# Fitting a nanobody to the helical face of a histidine kinase domain

A helical face with few large hydrophobic side chains poses a chemical problem: a binder must cover small glycines and alanines while satisfying the amides and charges around them. Here that face belongs to a signal transduction histidine kinase dimerisation/phosphoacceptor domain-containing protein from unclassified Acidobacteriota.

Target sequence: MAPEAGSRPPQAPPDLGPDLSQAFHRLNNQLGVILANAELLEARLSDDTQRARAGLVVSGALDAISAVQELRRLIVISVPPAR

Starting nanobody: QVQLVESGGGSVQAGGSLRLSCAASGRLSGIYMMAWFRQAPGKERENVAVIFKRRGSTYYAESVKGRFTISRDNAKNTVYLQMNSLKPEDTAVYYCAAADPDSDGNSLEGRISYWGQGTQVTVSS

Modelled complex:
């Protein structure tokens, strides 16, 4: 029985599993739709207070997209390869 | 009342780059976002990238993030897709798309009001 491979050159970071990768794809897609709705609301609202609230949603959605990318990167670094 | 004309498609080897252009004309005042979609043979059409008119915010599909860049030249009413580090999996017909507020939905594709004719991108190994 050959030992498991594990002493090759420095390995690329492990990929996320298929379930986690799919969850990240779904999350990013929904954030994209949220961003589209918020951008449209900001462009169409005539009340200054409501426009400002839509603008905060735009900024929040953009920040959330960035945070999801950072979370994905941190999980990939911290998940050991399957044994 | 909006016309979208793509250009810049072609054949390239894996690892190469292409830049697609989409010239928009007609009644553009209602357009709030423009986008690139692609459809590979036998597959459903999928969003690649989006750019929003007001803020210039961008959104990318996970499969192209870090490799593709959407940008806009407001003076020319033209949207670009810079495609770097191309892979055979990027082979598809690429469509320029634009949305006005008349369409709603819970998907980016469902919001599209106008489509271009498409331009073929072929990436060989």
């Amino acid at each position: 029985m050959a030992p498991e491979a594990g002493s090759r050159p420095p390995q690329a970071p492990p990929d996320l599993g298929p379930d986690l990768s799919q969850a990240f794809h779904r999350l990013n897609n929904q954030l994209g739709v949220i961003l589209a709705n918020a951008e449209l609301l900001e462009a169409r609202l005539s009340d200054d207070t409501q426009r400002a609230r839509a603008g905060l949603v735009v900024s929040g959605a953009l920040d959330a997209i960035s945070a999801v990318q950072e979370l994905r990167r941190l999980i990939v670094i911290s998940v050991p390869p399957a044994r | 009342q909006v016309q979208l004309v793509e250009s810049g498609g072609g054949s390239v080897q894996a690892g190469g780059s292409l830049r697609l252009s989409c010239a928009a004309s007609g009644r553009l005042s209602g357009i709030y976002m423009m986008a690139w979609f692609r459809q590979a043979p036998g597959k459903e059409r999928e969003n690649v990238a989006v750019i929003f008119k007001r803020r210039g915010s961008t959104y990318y599909a996970e499969s192209v993030k870090g490799r593709f860049t959407i940008s806009r030249d407001n003076a020319k009413n033209t949207v670009y897709l810079q495609m770097n580090s191309l892979k055979p999996e990027d082979t598809a017909v690429y469509y320029c798309a634009a949305a006005d507020p008349d369409s709603d939905g819970n998907s980016l594709e469902g919001r599209i009001s106008y489509w271009g004719q498409g331009t073929q991108v072929t990436v060989s190994s």

Numbering runs sequentially along each chain, without an antibody scheme. All structures and outcomes are computed predictions, and none is confirmed by experiment. Edits are always to the binder, and each design is made from and compared with the baseline, the best design so far.

## The loops around the target's glutamates

The first design changes Y to K at position 32 (CDR1), R to S at 55 (CDR2) and P to V at 101 (CDR3). Y32 rests on target L40, R55 contacts target E39 and V58 and forms a salt bridge with E42, and P101 meets target L40 and R44. Might these edits wreck binding?

Result: Yes, binding is predicted to worsen greatly, and the starting design remains the baseline. No reliable complex emerges, perhaps because both a charge pair and the cover over L40 are disturbed.

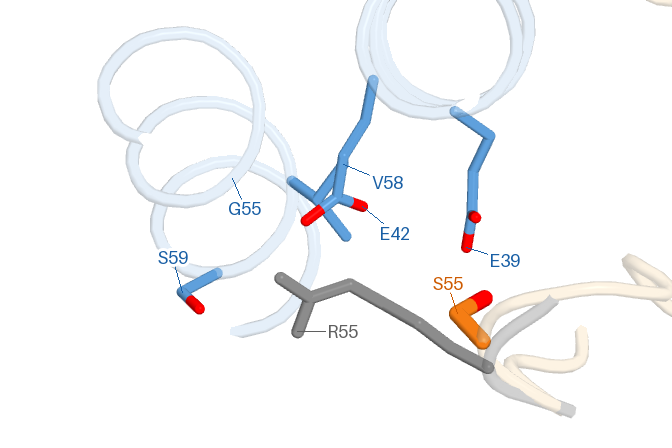
R to S at 55, overlaid on the baseline pose near target E39, E42 and V58, with the old side chain gray, the new one orange and the target blue. The close-ups each come from a single predicted structure, whose polar contacts are dashed; the discussion ignores those that don't recur across predictions.

Next come S to N at position 57 in CDR2, and G to D at 105 and L to R at 108 in CDR3. S57 hydrogen-bonds to target E39 and touches L62, G105 grazes target V33, and L108 covers target G32. Does this enhance affinity, reduce it or leave it alone?

Result: Predicted affinity falls sharply, with no dependable placement. New charges beside the nonpolar G32 and V33 may be costly to bury.

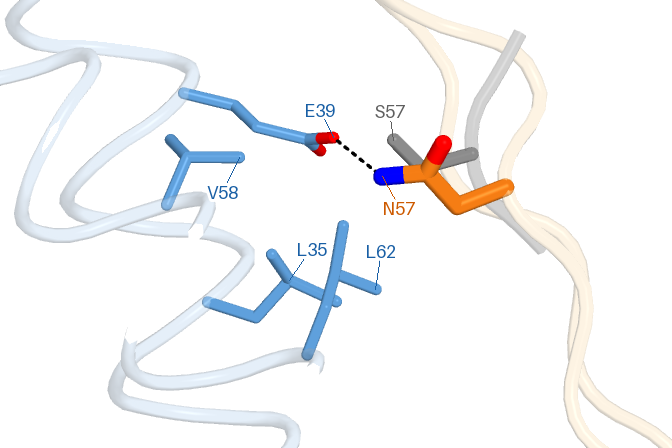
S to N at 57, near target E39 and L62.

Is a design with R to L at position 55 and P to G at 101 a stronger or weaker candidate? The arginine pairs with target E42, and the proline lies against target L40 and R44.

Result: Much weaker, by prediction, and its position is uncertain. Leucine cannot form the salt bridge, and glycine may loosen CDR3.

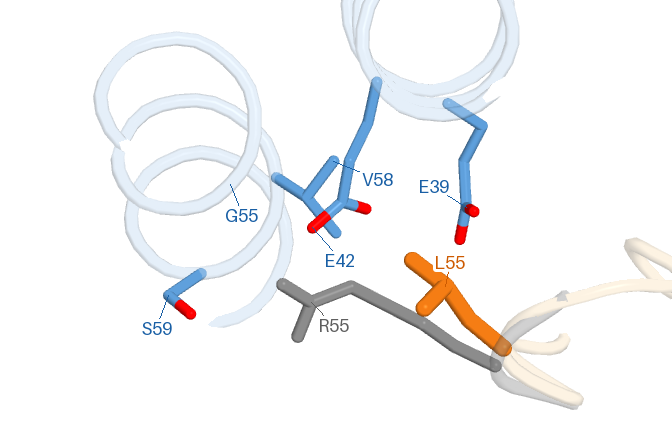
R to L at 55, overlaid on the baseline pose near target E39 and E42.

F52 in CDR2 rests on target L35, A36 and E39. In CDR3, R111 hydrogen-bonds to target N37, while S113 has no steady partner. Should we worry about F to L at position 52, R to F at 111 and S to D at 113?

Result: Yes, modelled binding is far worse, with no settled arrangement. Losing the flat ring at 52 is one possible cause among the three.

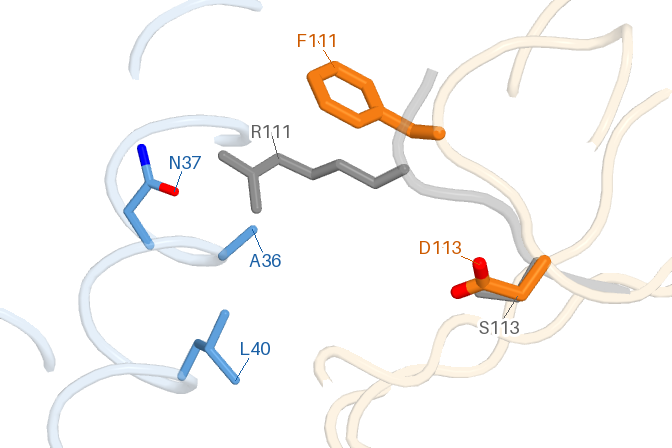
R to F at 111 and S to D at 113, overlaid on the baseline pose near target A36, N37 and L40.

How would you classify S to E at position 57 with Y to R at 59? Both lie in CDR2, where S57 bonds to target E39 and Y59 covers target G32.

Result: Strongly affinity-reducing in the prediction, with no trustworthy pose. The new glutamate may repel E39, and arginine may cover glycine less well than a ring.

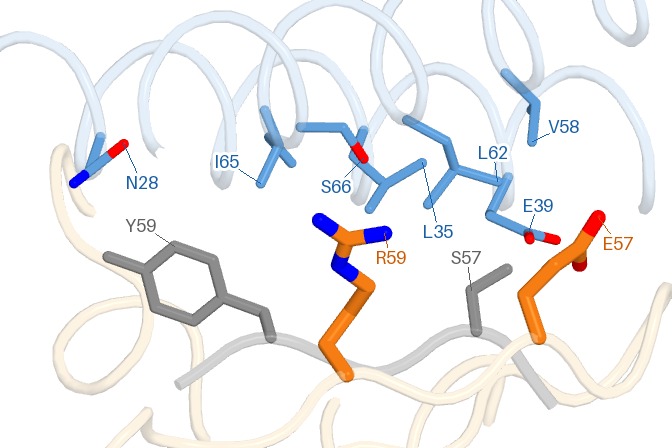
S to E at 57 and Y to R at 59, near target N28, E39 and L62.

## The middle of the helical face

Do F to W at position 52, N to M at 106 and S to L at 107 make a stronger or weaker candidate? F52 covers target L35, A36 and E39. In CDR3, N106 brushes target Q30 and V33, and S107 brushes V33.

Result: Far weaker, the prediction suggests, and no clear complex forms. All three side chains grow, so crowding is plausible.

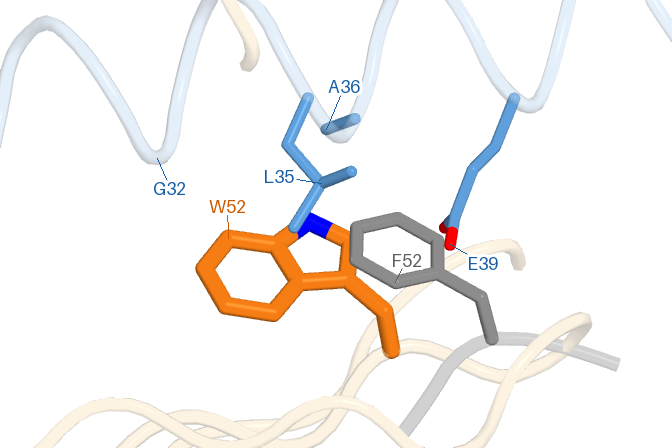
F to W at 52, near target L35, A36 and E39.

This design takes F to N at position 52, R to F at 55 and S to D at 57. All three original residues contact target E39, and R55 also pairs with target E42. Could binding suffer?

Result: Yes, it is expected to suffer badly, and the placement is unreliable. Removing a positive charge and adding a negative one probably suits these glutamates poorly.

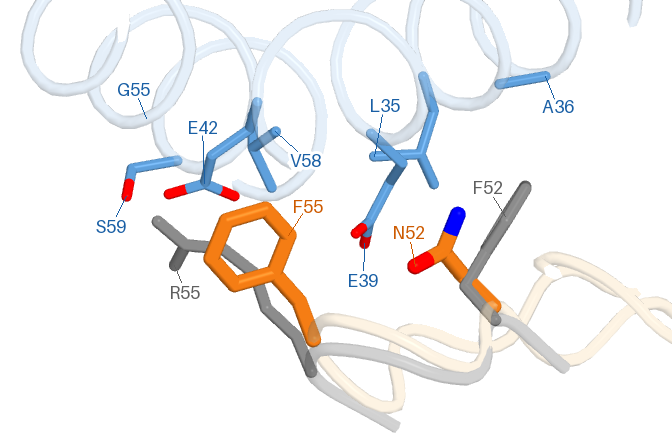
F to N at 52 and R to F at 55, overlaid on the baseline pose near target L35, E39 and E42.

In CDR3, S103 has no steady contact, L108 covers target G32, and R111 bonds to target N37. Is a design with S to V at position 103, L to W at 108 and R to L at 111 affinity-enhancing, affinity-reducing or neutral?

Result: Affinity-enhancing, as predicted, and it becomes the baseline. W108 spreads over target G32, V33 and A36 and hydrogen-bonds to N29. L111 gives up the N37 bond and only skims V33, A36 and N37, while V103 has no steady partner. The broad indole plausibly suits this shallow patch, although its effect is not isolated.

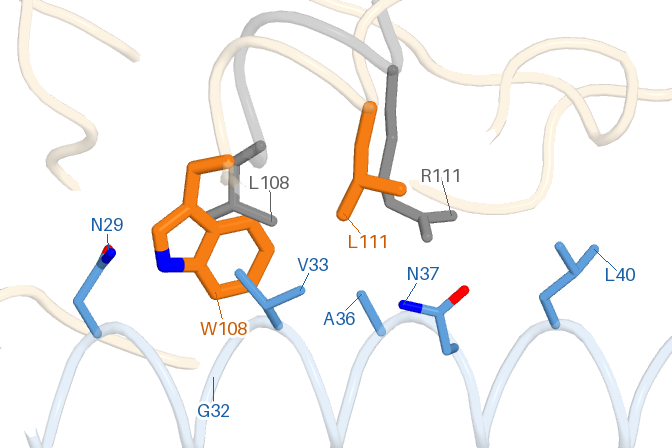
L to W at 108 and R to L at 111, near target N29, G32, V33 and N37.

In this baseline, Y59 hydrogen-bonds to target N28, including its backbone, and lies against N28, G32 and I65. F52 still covers target L35, A36 and E39, and P101 meets target L40 and R44. Do F to E at position 52, Y to R at 59 and P to V at 101 strengthen or weaken the candidate?

Result: They weaken it greatly in the prediction, leaving no credible pose. Two central rings become charged side chains, one of them an acid beside E39.

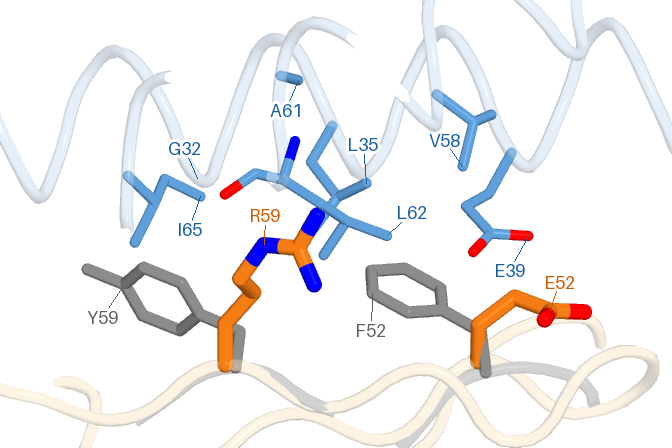
F to E at 52 and Y to R at 59, overlaid on the baseline pose near target G32, L35 and E39.

R54 in CDR2 touches target E42 and A43, close to the like charge of target R51. Y59 bonds to target N28, and N106 skims target Q30 and V33. Are R to G at position 54, Y to G at 59 and N to S at 106 cause for concern?

Result: Yes, computed binding is much worse, and the binder finds no definite position. The glycines remove two large contacting side chains, which likely outweighs any relief of repulsion.

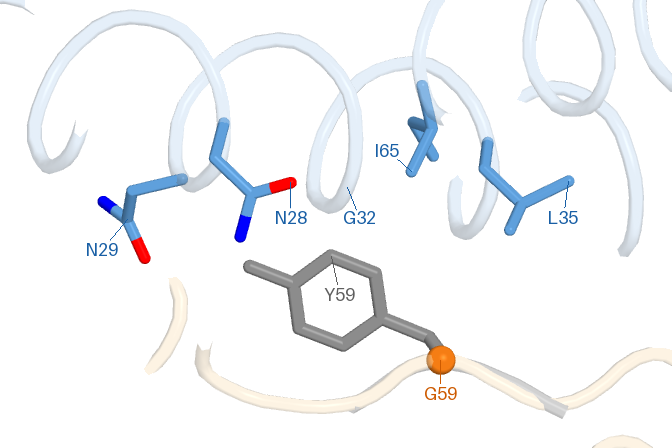
Y to G at 59, overlaid on the baseline pose near target N28, G32 and I65.

What class fits Y to V at position 32, S to M at 107 and W to T at 108? Y32 touches target L40, S107 grazes target V33, and W108 covers target G32, V33 and A36 while bonding to N29.

Result: Predicted to be heavily affinity-reducing, with no convincing complex. Threonine is probably too small to span the tryptophan's patch, though the other edits may contribute.

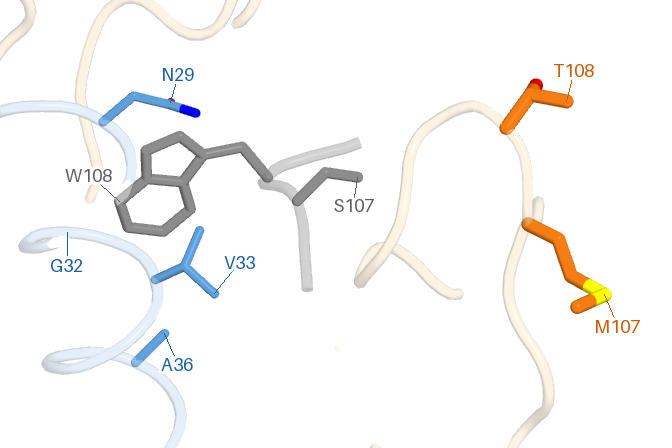
S to M at 107 and W to T at 108, overlaid on the baseline pose near target G32, V33 and A36.

## CDR2 and its neighbours around target E39

Are Y to W at position 32, F to Y at 52 and S to W at 57 the makings of a stronger or weaker candidate? The originals touch, respectively, target L40, the target's L35, A36 and E39, and the target's E39 and L62.

Result: A far weaker one is predicted, without a secure pose. Tryptophan may be too bulky for the serine's place.

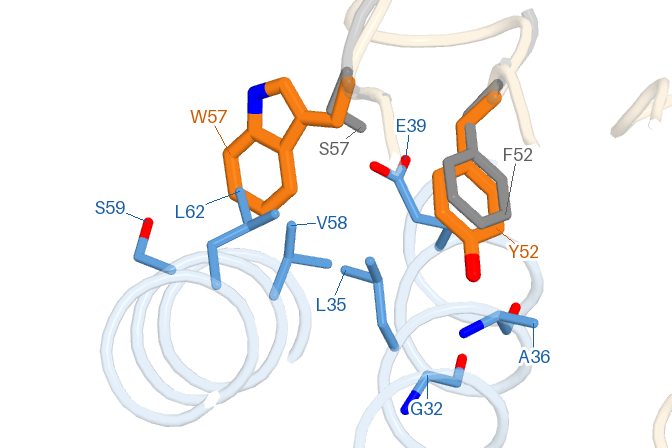
F to Y at 52 and S to W at 57, overlaid on the baseline pose near target L35, E39 and L62.

Might F to Y at position 52 with P to D at 101 damage binding? F52 sits on target L35, A36 and E39, and P101 on target L40 and R44.

Result: Yes, severe damage is predicted, and the placement is doubtful. The hydroxyl may not fit, or aspartate may disrupt the loop despite the nearby positive R44.

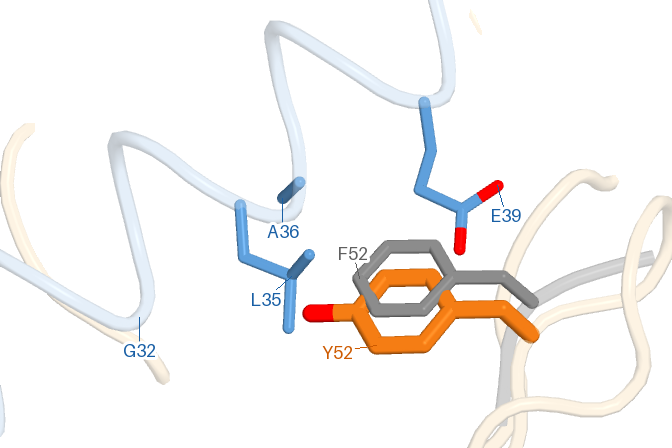
F to Y at 52, near target L35, A36 and E39.

R55 now contacts target E39 and V58, pairs with E42 and bonds to the target's G55 backbone. S57 bonds to target E39 and touches L62. Do R to N at position 55 and S to T at 57 raise affinity, lower it or neither?

Result: They lower predicted affinity, though the complex holds. N55 hydrogen-bonds to target E39, while T57 keeps only the L62 contact. The new bond apparently does not replace the salt bridge and the arginine's reach.

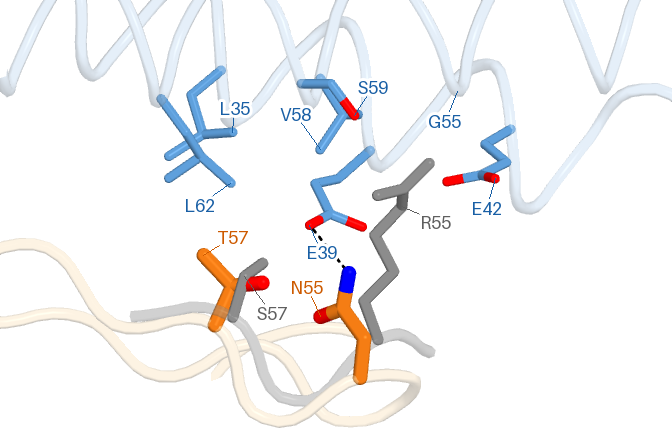
R to N at 55 and S to T at 57, near target E39, E42 and L62.

Would F to L at position 52 and R to Y at 54 give a stronger or weaker candidate? F52 covers target L35, A36 and E39, and R54 meets target E42 and A43 near R51.

Result: Much weaker, it is predicted, with no firm placement. Leucine may cover the helix less fully, and tyrosine offers E42 no opposite charge.

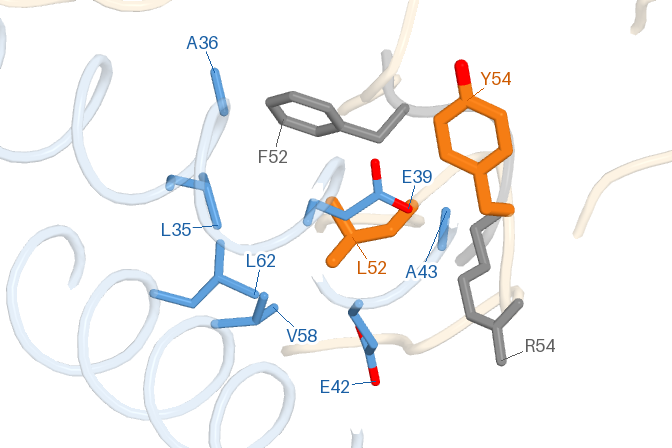
F to L at 52 and R to Y at 54, near target L35, E42 and A43.

Y32 touches target L40, R55 pairs with target E42, and S107 brushes target V33. Do Y to W at position 32, R to W at 55 and S to N at 107 put binding at risk?

Result: Yes, binding is predicted to worsen. W32 extends over target A36, E39 and L40, and the backbones of binder P101 and G105 gain bonds to target R44 and N37. But W55 only skims target E39 and E42, binder R54 leaves target A43, and N107 still just brushes V33. The missing salt bridge may outweigh the gains.

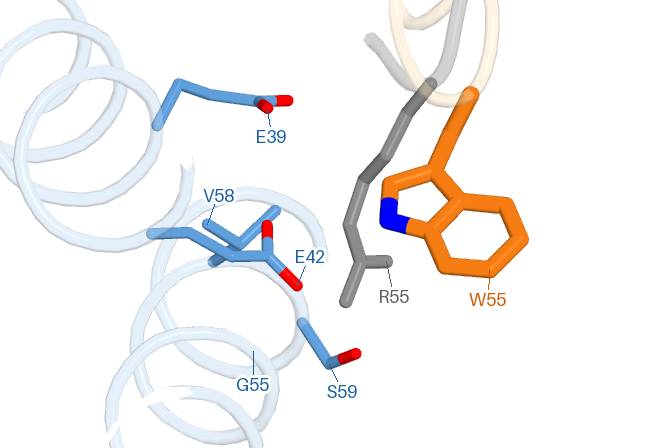
R to W at 55, near target E39, E42 and V58.

## The two ends of the site, target N28 and R44

Y59 bonds to target N28 and lies against N28, G32 and I65, while V103 has no steady contact. Are Y to W at position 59 and V to T at 103 enhancing, reducing or neutral for affinity?

Result: Strongly enhancing in the prediction, and both edits enter the baseline. W59 keeps the N28 bonds and covers target N28, N29 and G32, while T103 has no steady partner. Binder E62 moves from target R72 to H25 and N28, and the backbone of binder G105 bonds to target N37, although binder W108 loses its N29 bond. The larger ring probably seats the binder better, but an indirect effect of T103 remains possible.

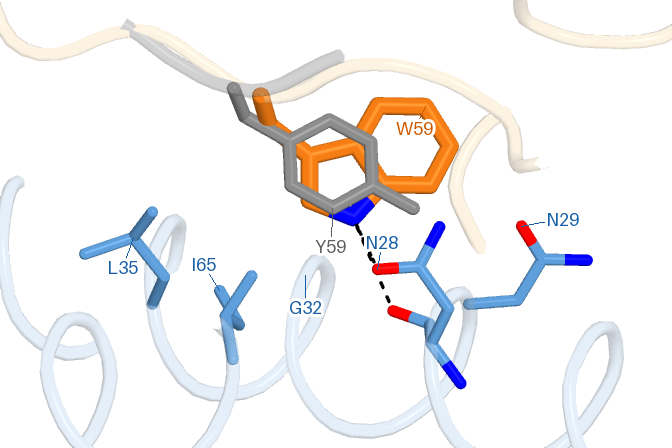
Y to W at 59, near target N28, N29 and G32.

Do L to T at position 28 (CDR1), S to N at 57 and D to Y at 102 (CDR3) yield a stronger or weaker candidate? Binder L28 and D102 lack steady contacts, and S57 bonds to target E39 and touches L62.

Result: Stronger, by prediction, and all three edits join the baseline. Y102 lies against target R44, N57 keeps the serine's contacts, and T28 has no steady partner. Binder W108 regains its N29 bond, while R54 loses close packing with target E42 and R55 loses its bond to the target backbone. A ring against arginine is a plausible gain. N57 is tolerated here, which suggests that its companion edits explain its earlier poor showing.

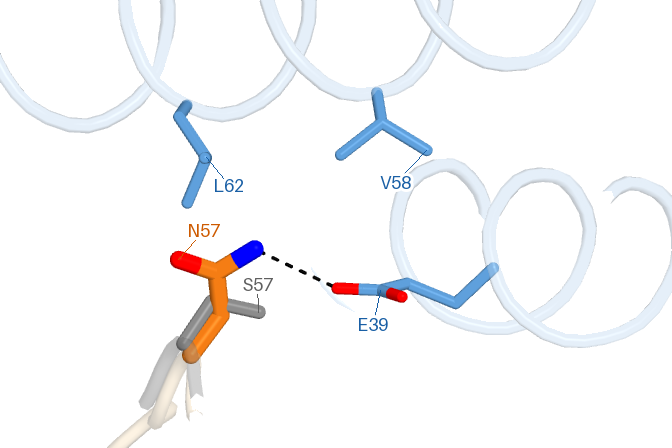
S to N at 57, near target E39, V58 and L62.

W59 covers target N28, N29 and G32 and bonds to N28, while Y102 rests on target R44. Should we worry about W to Y at position 59 and Y to K at 102?

Result: Yes, predicted binding is far worse, and the baseline stands. Y59 still bonds to N28, adds a bond to the N29 backbone and returns to target I65, but K102 has no steady contact. Binder Y32 and P101 pick up target L40, while Y32 leaves target A43, binder K65 loses a bond to target N28, and binder G105 loses its bond to target N37. Lysine may be repelled by R44, and the smaller ring may shift the binder.

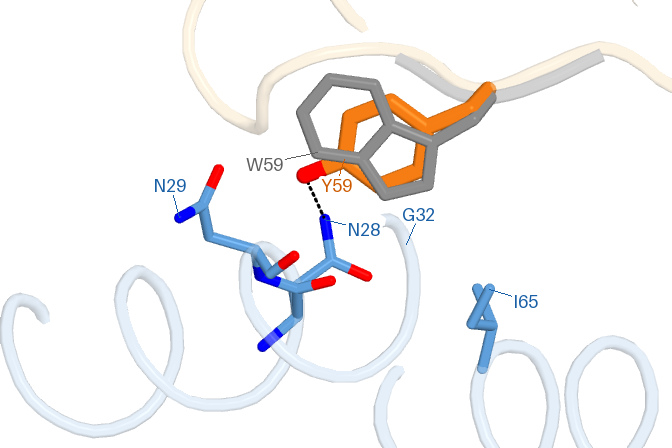
W to Y at 59, near target N28, N29 and I65.

## The whole interface

The best design carries T28, N57, W59, Y102, T103, W108 and L111. It is predicted to bind far better than the start, with a confidently modelled interface.

Final sequence: QVQLVESGGGSVQAGGSLRLSCAASGRTSGIYMMAWFRQAPGKERENVAVIFKRRGNTWYAESVKGRFTISRDNAKNTVYLQMNSLKPEDTAVYYCAAADPYTDGNSWEGLISYWGQGTQVTVSS

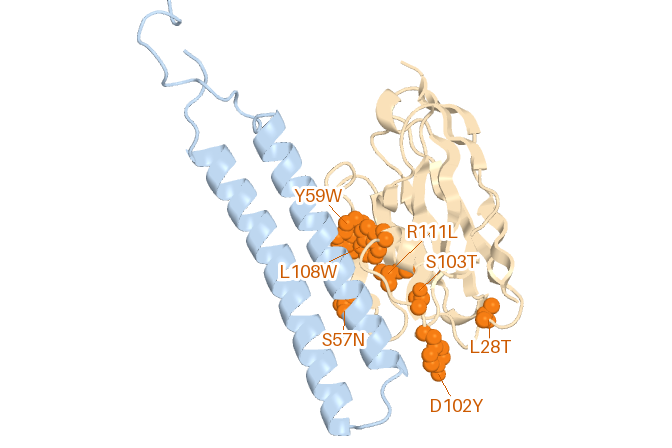
The final complex, with the target pale blue, the binder pale orange and the changed side chains as orange spheres.

The predictions favor broad aromatic side chains over the target's small residues: tryptophans at binder positions 59 and 108, covering the stretch from N28 to A36 and bonding to its amides, and phenylalanine at 52 over L35, A36 and E39. Every design that replaces F52 fares far worse, though each also carries other edits.

Toward the target's glutamates, they favor arginines at binder positions 54 and 55, both paired with E42 in the final model, and a small neutral hydrogen-bond donor, serine or asparagine, at 57 for E39. At the target's R44, they favor proline at 101 and tyrosine at 102.

They disfavor designs that put acids beside target E39, charges over target G32 or lysine near target R44, and designs that shrink the central rings or give up the salt bridge from binder R55. Because the edits come in groups, these preferences are inferences about individual positions.